Researcher: The target is the gntR-type HTH domain of the transcriptional repressor NanR from Salmonella paratyphi A.

Target sequence: KKLSEMVEEELEQMIRRHEFGEGEQLPSERELMAFFNVGRPSVREALAALKRKGLVQINNGERARVSRP

Starting minibinder: MLLERVLGIIRRAGRDASPELRRRAERAARRMLRIAKRQIAAPAAPGEPPTPASPPVDLRDPEVIRTFAKLFSKSLRSNFPALFAGQ

Structure prediction before any mutation:
Amino acid sequence: KKLSEMVEEELEQMIRRHEFGEGEQLPSERELMAFFNVGRPSVREALAALKRKGLVQINNGERARVSRP
Amino acid sequence: MLLERVLGIIRRAGRDASPELRRRAERAARRMLRIAKRQIAAPAAPGEPPTPASPPVDLRDPEVIRTFAKLFSKSLRSNFPALFAGQ
């Protein structure tokens, strides 16, 4: 299993359990890199996948945020 | 400060769990934090400047502590489900 898929799955579960609530900012990319001990490409890929699923919103220059329904 | 918060989560969630299970979870949390601190202390990769969306990590920042505690809690729930069975 790819590192990005592991990060994506963990964050998705947290979002679905409302550990990060609707509209809440996720940790920064560097925080995610440090916590999961992965490189930036893996974090970026995970966040892109979550955006494609509609679970997060990503605006340029801002941390990813949990989508509102 | 972060370690104390994570250990508190383990002790509260595992109030009725065996001491052995709590000790295993505490050891896992310490290991995870040690790894994260190493990653934070590592020099920035060449060509990877700080950006507003990805500032340097400061484990003394209350916001960083809050988000890391959530991440630790999720990881502990996944790795030690029996510890959290009463919640």

Modeller: All structures here are computed, and the effects on binding are predicted from them rather than measured.

Researcher: What does S54E, in the binder's loop, do?

Modeller: Predicted binding is essentially unchanged, so the starting design remains the reference, the best so far on which each variant is built. Glu54 keeps a hydrogen bond to the backbone of target Arg30 and replaces serine's hydrogen bond to target Arg40 with a salt bridge. Its own backbone bond to Arg30 disappears, and binder Ala53 leaves target Glu62, so gains and losses may cancel.

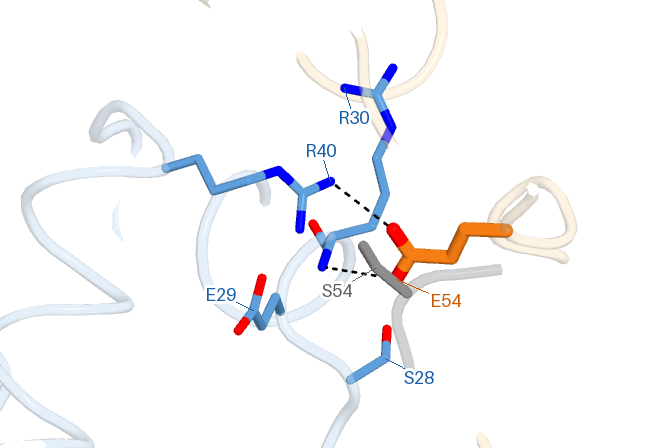
S54E beside target Arg30 and Arg40, with the old side chain gray, the new one orange and target residues blue. Each close-up shows one of several predicted models, with close polar atoms joined by dashes; only those that persist from model to model count as bonds in the text.

Researcher: What about E48D in the loop with V64N in helix 3?

Modeller: That design scores far below the reference. Binder Glu48 forms a salt bridge with target Arg40, and binder Val64 grazes target Glu31. The variant cannot be placed reliably on the target, so its contacts are unknown, and neither swap can be blamed alone.

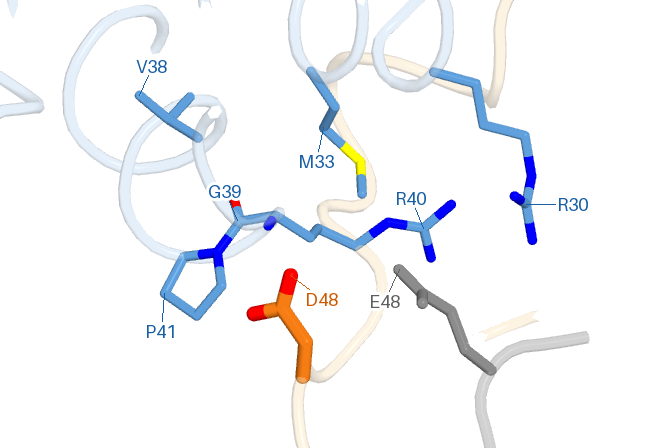
E48D, shown with target Arg30, Met33 and Arg40.

Researcher: And M32R, in helix 2?

Modeller: Predicted binding is much stronger, and this becomes the reference. Methionine and arginine both lie against target Phe35, so the contacts do not explain the gain. Arginine may suit the site because it can cover an aromatic ring while offering a polar tip to the surroundings.

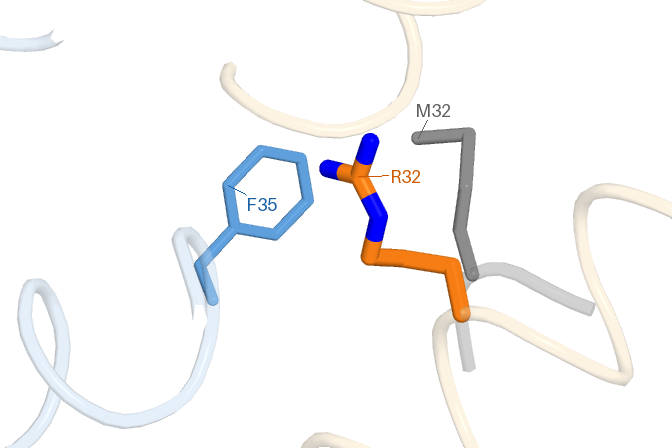
M32R next to target Phe35.

Researcher: With Arg32 in place, how does L71S in helix 3 fare?

Modeller: The modelled interface deteriorates sharply. Binder Leu71 nestles among target Met14, Pro27, Phe35 and Phe36, whereas the serine design has no dependable bound arrangement. A small polar side chain probably leaves this hydrophobic patch unfilled.

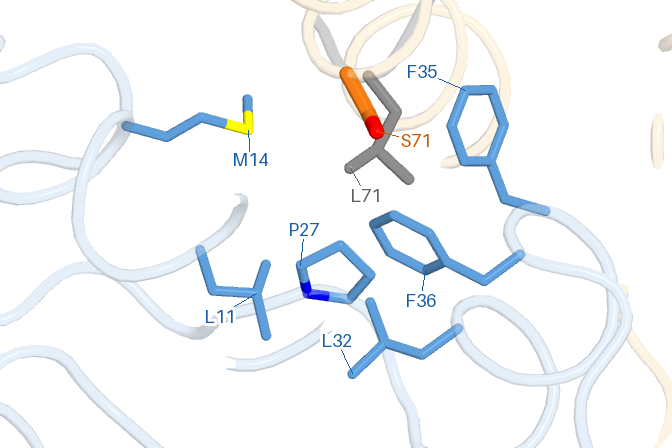
L71S among target Met14, Pro27, Phe35 and Phe36.

Researcher: What happens with V64R and R66P together, in the same helix?

Modeller: They are expected to hurt badly. In the reference, binder Val64 rests on target Glu31 and binder Arg66 forms a salt bridge with target Glu24; the variant's position is uncertain. Proline cannot make that bridge and may distort the helix, while arginine may crowd position 64, but these effects are not separated.

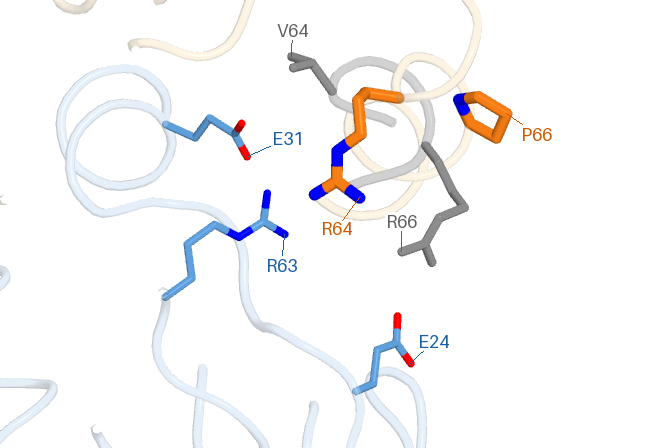
V64R and R66P with target Glu24, Glu31 and Arg63.

Researcher: How about E63Q, also in helix 3?

Modeller: Predicted binding is weaker. Binder Glu63 forms a salt bridge with target Arg63, which the neutral glutamine only brushes. Other contacts go too, including the bridge from binder Arg66 to target Glu24, so the charge may help seat this design.

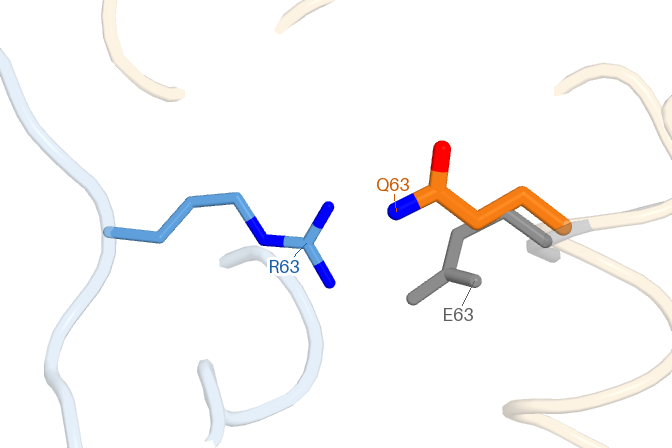
The binder's E63Q swap beside target Arg63.

Researcher: Further along that helix, what does K74Q do?

Modeller: The modelled interface improves, and the swap is carried forward. Lysine forms a salt bridge with target Glu10 and a hydrogen bond with target Gln13. Glutamine hydrogen-bonds to target Glu10, Gln13 and Arg17 while staying against Met14. Binder Ser78 also gains a bond to Glu10, although some contacts vanish, including binder Glu63's salt bridge. A neutral amide that both donates and accepts hydrogen bonds may fit this patch of mixed charges better.

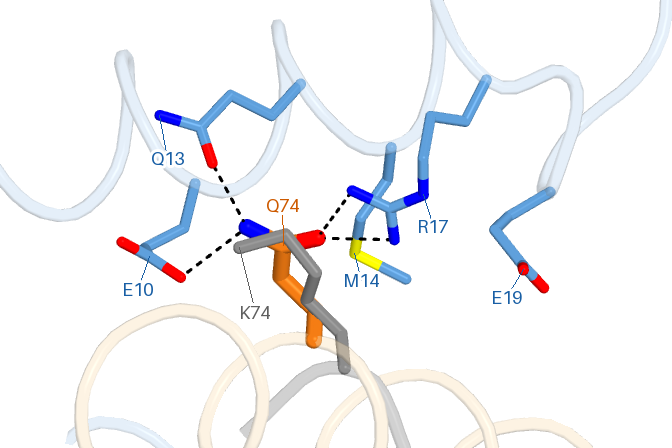
K74Q with target Glu10, Gln13, Met14 and Arg17.

Researcher: What comes of pairing E48W and S54Q in the loop?

Modeller: The design scores level with the reference, so neither swap is kept. Trp48 gives up the salt bridge to target Arg40, instead lying against target Arg30 and bonding to it through the binder's backbone. Gln54 preserves serine's contacts with Arg30 and also reaches target Glu29. The bridge seems dispensable when other contacts stand in for it.

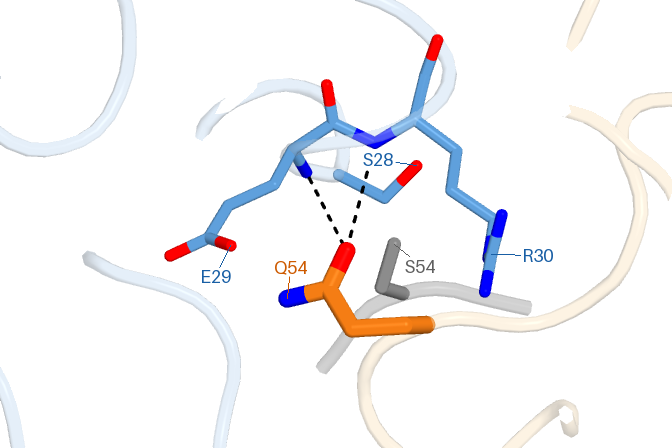
S54Q beside target Ser28, Glu29 and Arg30.

Researcher: And R32Q in helix 2 with Q74H in helix 3?

Modeller: Predicted binding holds steady, and the reference stays. Like arginine in the current reference, Gln32 rests on target Phe35 and hydrogen-bonds to its backbone. His74 keeps the bond to target Glu10 but not those to Gln13 and Arg17, and sits against target Gln13, Met14 and Glu19. Both positions appear to accept another polar residue, at least in combination.

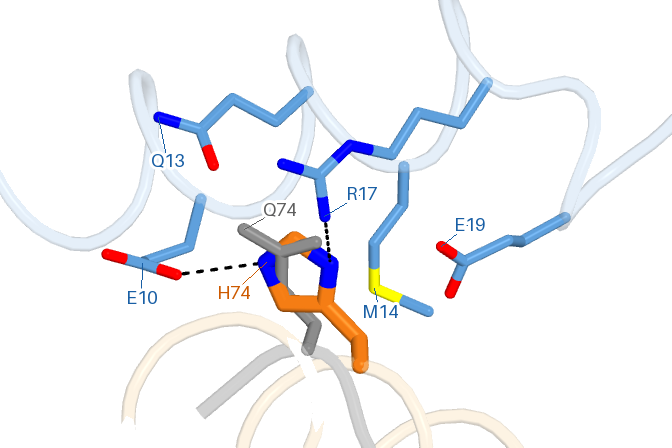
Q74H with target Glu10, Gln13, Met14, Arg17 and Glu19.

Researcher: What does V64E in helix 3 do by itself?

Modeller: It scores far below the reference. Valine makes only glancing contact with target Glu31, and no trustworthy complex emerges with glutamate. Charge repulsion is possible, but the designs containing asparagine or arginine here also fare badly. Those carry other swaps, so a shared need for a compact, nonpolar side chain is only an inference.

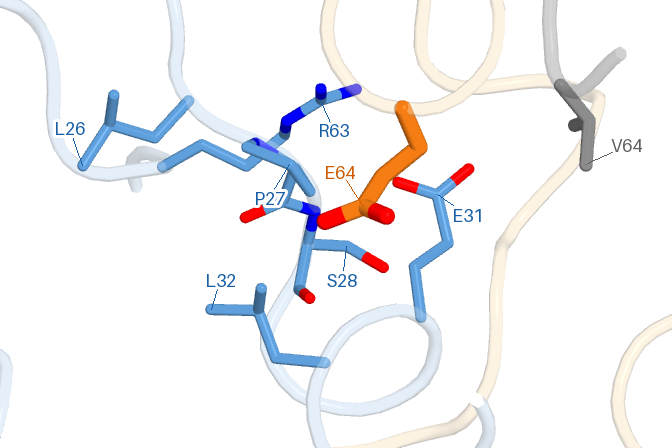
V64E near target Pro27, Ser28, Glu31 and Arg63.

Researcher: How does Q39T in helix 2 compare?

Modeller: It is expected to make little difference and is not kept. Binder Gln39 touches target Ala34 and Asn37 and hydrogen-bonds to the latter. Threonine retains only the Ala34 contact, suggesting that the Asn37 bond contributes little by itself.

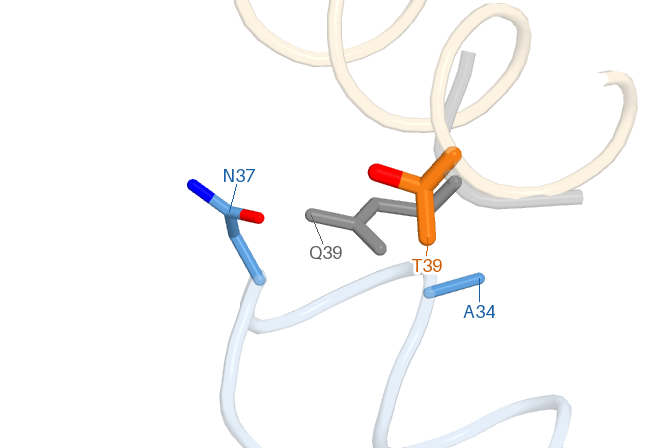
Q39T beside target Ala34 and Asn37.

Researcher: What about Q39N with P43Q, a turn further along?

Modeller: Predicted binding is stronger, and both swaps join the reference. The shorter Asn39 still bonds to target Asn37 and adds a hydrogen bond to the backbone of target Ala34. Binder Pro43 has no consistent partner, whereas Gln43 lies against target Arg30 and bonds to its backbone. These amides seem well placed to reach the target's main chain, and removing proline may steady the helix, but the credit belongs to the pair.

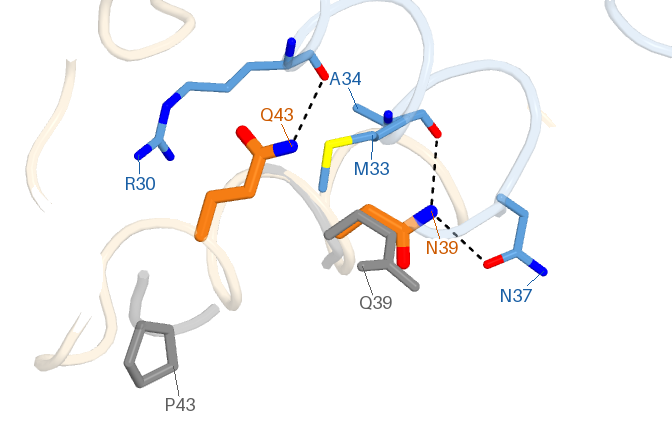
Q39N and P43Q with target Arg30, Met33, Ala34 and Asn37.

Researcher: Back in helix 3, what is the effect of F72H?

Modeller: Predicted binding is much weaker. Binder Phe72 meets target Phe35, while the histidine design finds no convincing placement. A smaller, more polar ring is probably a poor substitute in this hydrophobic contact.

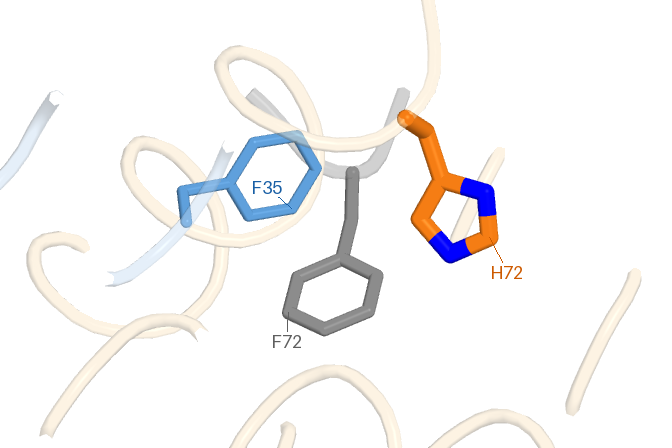
F72H next to target Phe35.

Researcher: And the loop swaps P55Q and V57Y?

Modeller: Together they are expected to hurt. Binder Pro55 skims target Ser28 and Arg30, while Gln55 has no lasting contact. Tyr57 keeps valine's contacts with target Arg30 and Glu31 and adds a hydrogen bond to Ser28. However, binder Ser54 loses its bonds to Arg30, and binder Ala53 leaves target Glu62. The pair may shift the loop at a cost the new bond cannot repay.

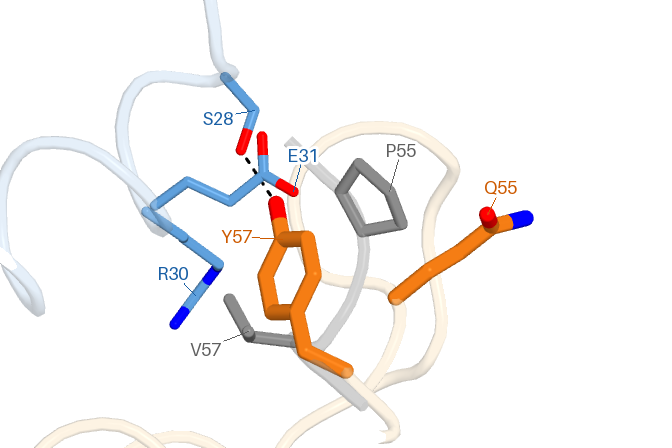
P55Q and V57Y with target Ser28, Arg30 and Glu31.

Researcher: What does R77Y in helix 3 do?

Modeller: The design scores about the same, so arginine stays. Binder Arg77 lies against the like-charged target Arg17. Tyrosine keeps that contact without the charge, and binder Ser78 gains a hydrogen bond to target Gln13. The repulsion apparently costs little.

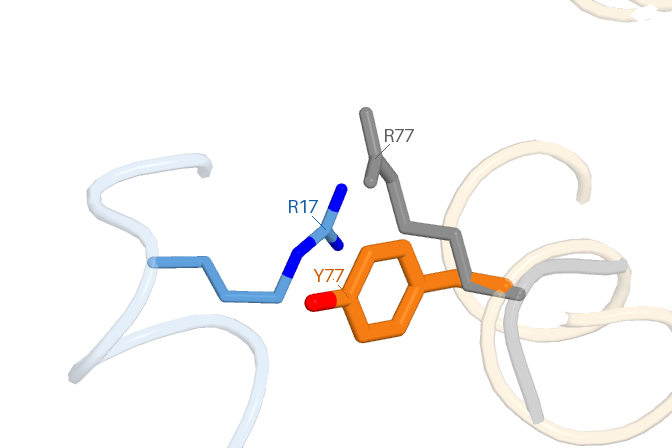
R77Y beside target Arg17.

Researcher: How about N39Y in helix 2 with S54W in the loop?

Modeller: The modelled interface deteriorates. Tyr39 lies against target Met33 and Ala34 but lacks asparagine's hydrogen bonds. Trp54 still touches target Arg30 without serine's bonds to it, and binder Gln43 loses its bond there too. New contacts from helix 3 do not make up the difference. Trading hydrogen bonds for bulk is a plausible cause, though either swap could be responsible.

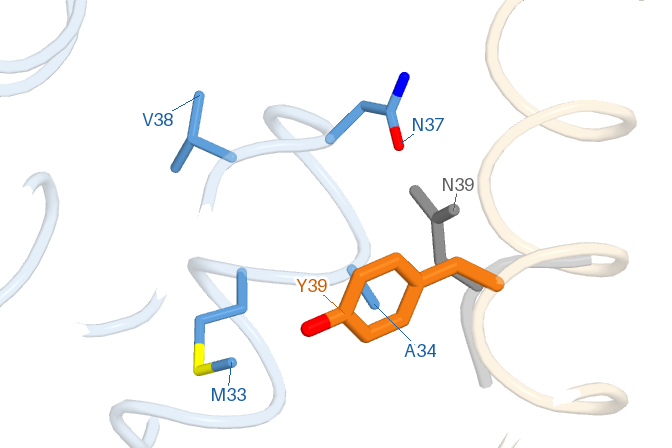
N39Y with target Met33, Ala34, Asn37 and Val38.

Researcher: What happens with A53Q in the loop?

Modeller: Predicted binding hardly moves, and alanine is retained. It touches target Glu62, and glutamine extends that contact to target Gly61 with no evident benefit.

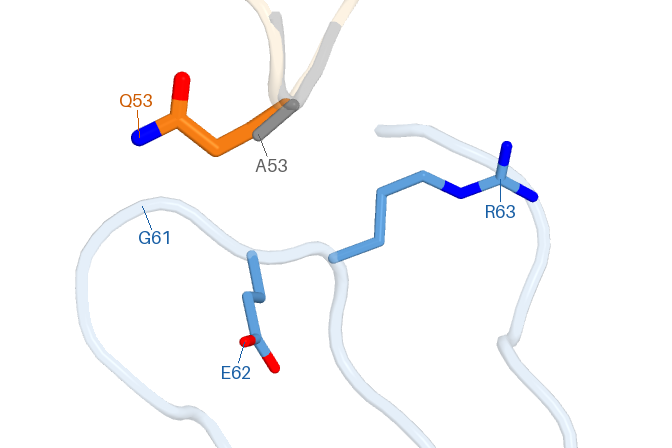
A53Q beside target Gly61, Glu62 and Arg63.

Researcher: And A53I at that position?

Modeller: It scores on a par with the reference and is not kept. Isoleucine reaches target Gly61 and Arg63 as well as Glu62, while binder Arg77 no longer rests on target Arg17. Covering more of this target loop seems to add little, whether the side chain is polar or hydrophobic.

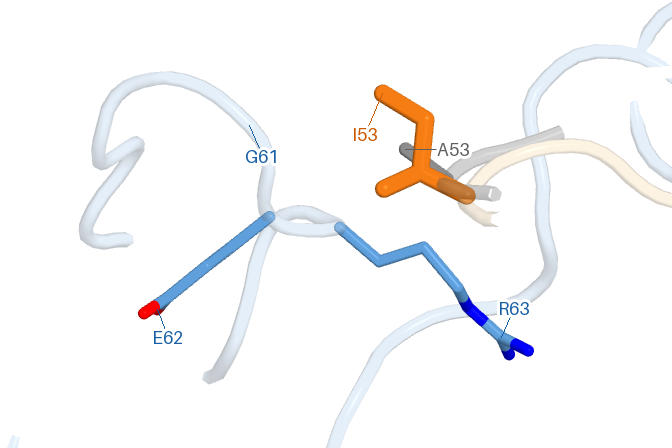
A53I beside target Gly61, Glu62 and Arg63.

Researcher: Which design ranks best overall?

Modeller: The one carrying M32R, Q39N, P43Q and K74Q. It scores far above the start, and its interface is predicted with confidence.

Its sequence: MLLERVLGIIRRAGRDASPELRRRAERAARRRLRIAKRNIAAQAAPGEPPTPASPPVDLRDPEVIRTFAKLFSQSLRSNFPALFAGQ

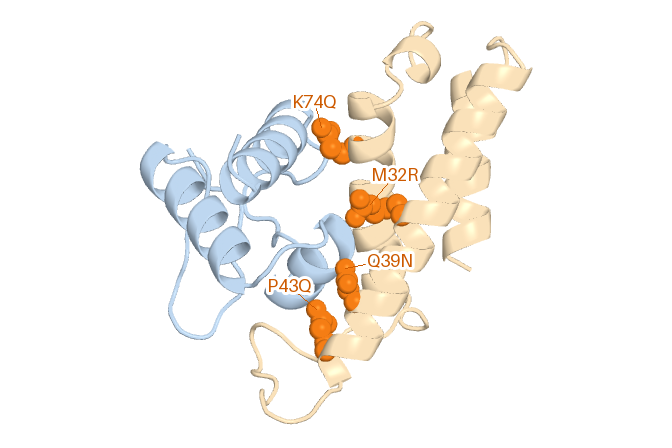
The whole final complex, with the target pale blue, the binder pale orange and the side chains changed by M32R, Q39N, P43Q and K74Q as orange spheres.

Researcher: So what does this target want from a binder?

Modeller: The predictions favor a hydrophobic center around target Phe35. Binder Phe68, Leu71 and Phe72 supply it, with Leu71 also reaching target Met14, Pro27 and Phe36.

Around that center they favor polar side chains. Binder position 32 does better with arginine than methionine, and position 74 with glutamine than lysine, facing target Glu10, Gln13 and Arg17. Binder Gln32 with His74 is a comparable pair. Binder Asn39 and Gln43 together offer hydrogen bonds to the target backbone at Ala34 and Arg30. In the binder's loop, serine, glutamate and glutamine at 54 all preserve a bond to the Arg30 backbone, while position 53 tolerates change, as does 77 in helix 3.

They disfavor serine at binder position 71, histidine at 72 and replacing Val64 with a polar or charged residue, however slight its contact looks. Neutralizing binder Glu63 is expected to hurt where it pairs with target Arg63. On the evidence of paired swaps only, they also caution against proline within helix 3 and large aromatic residues that cost the binder its hydrogen bonds around target Arg30 and Ala34.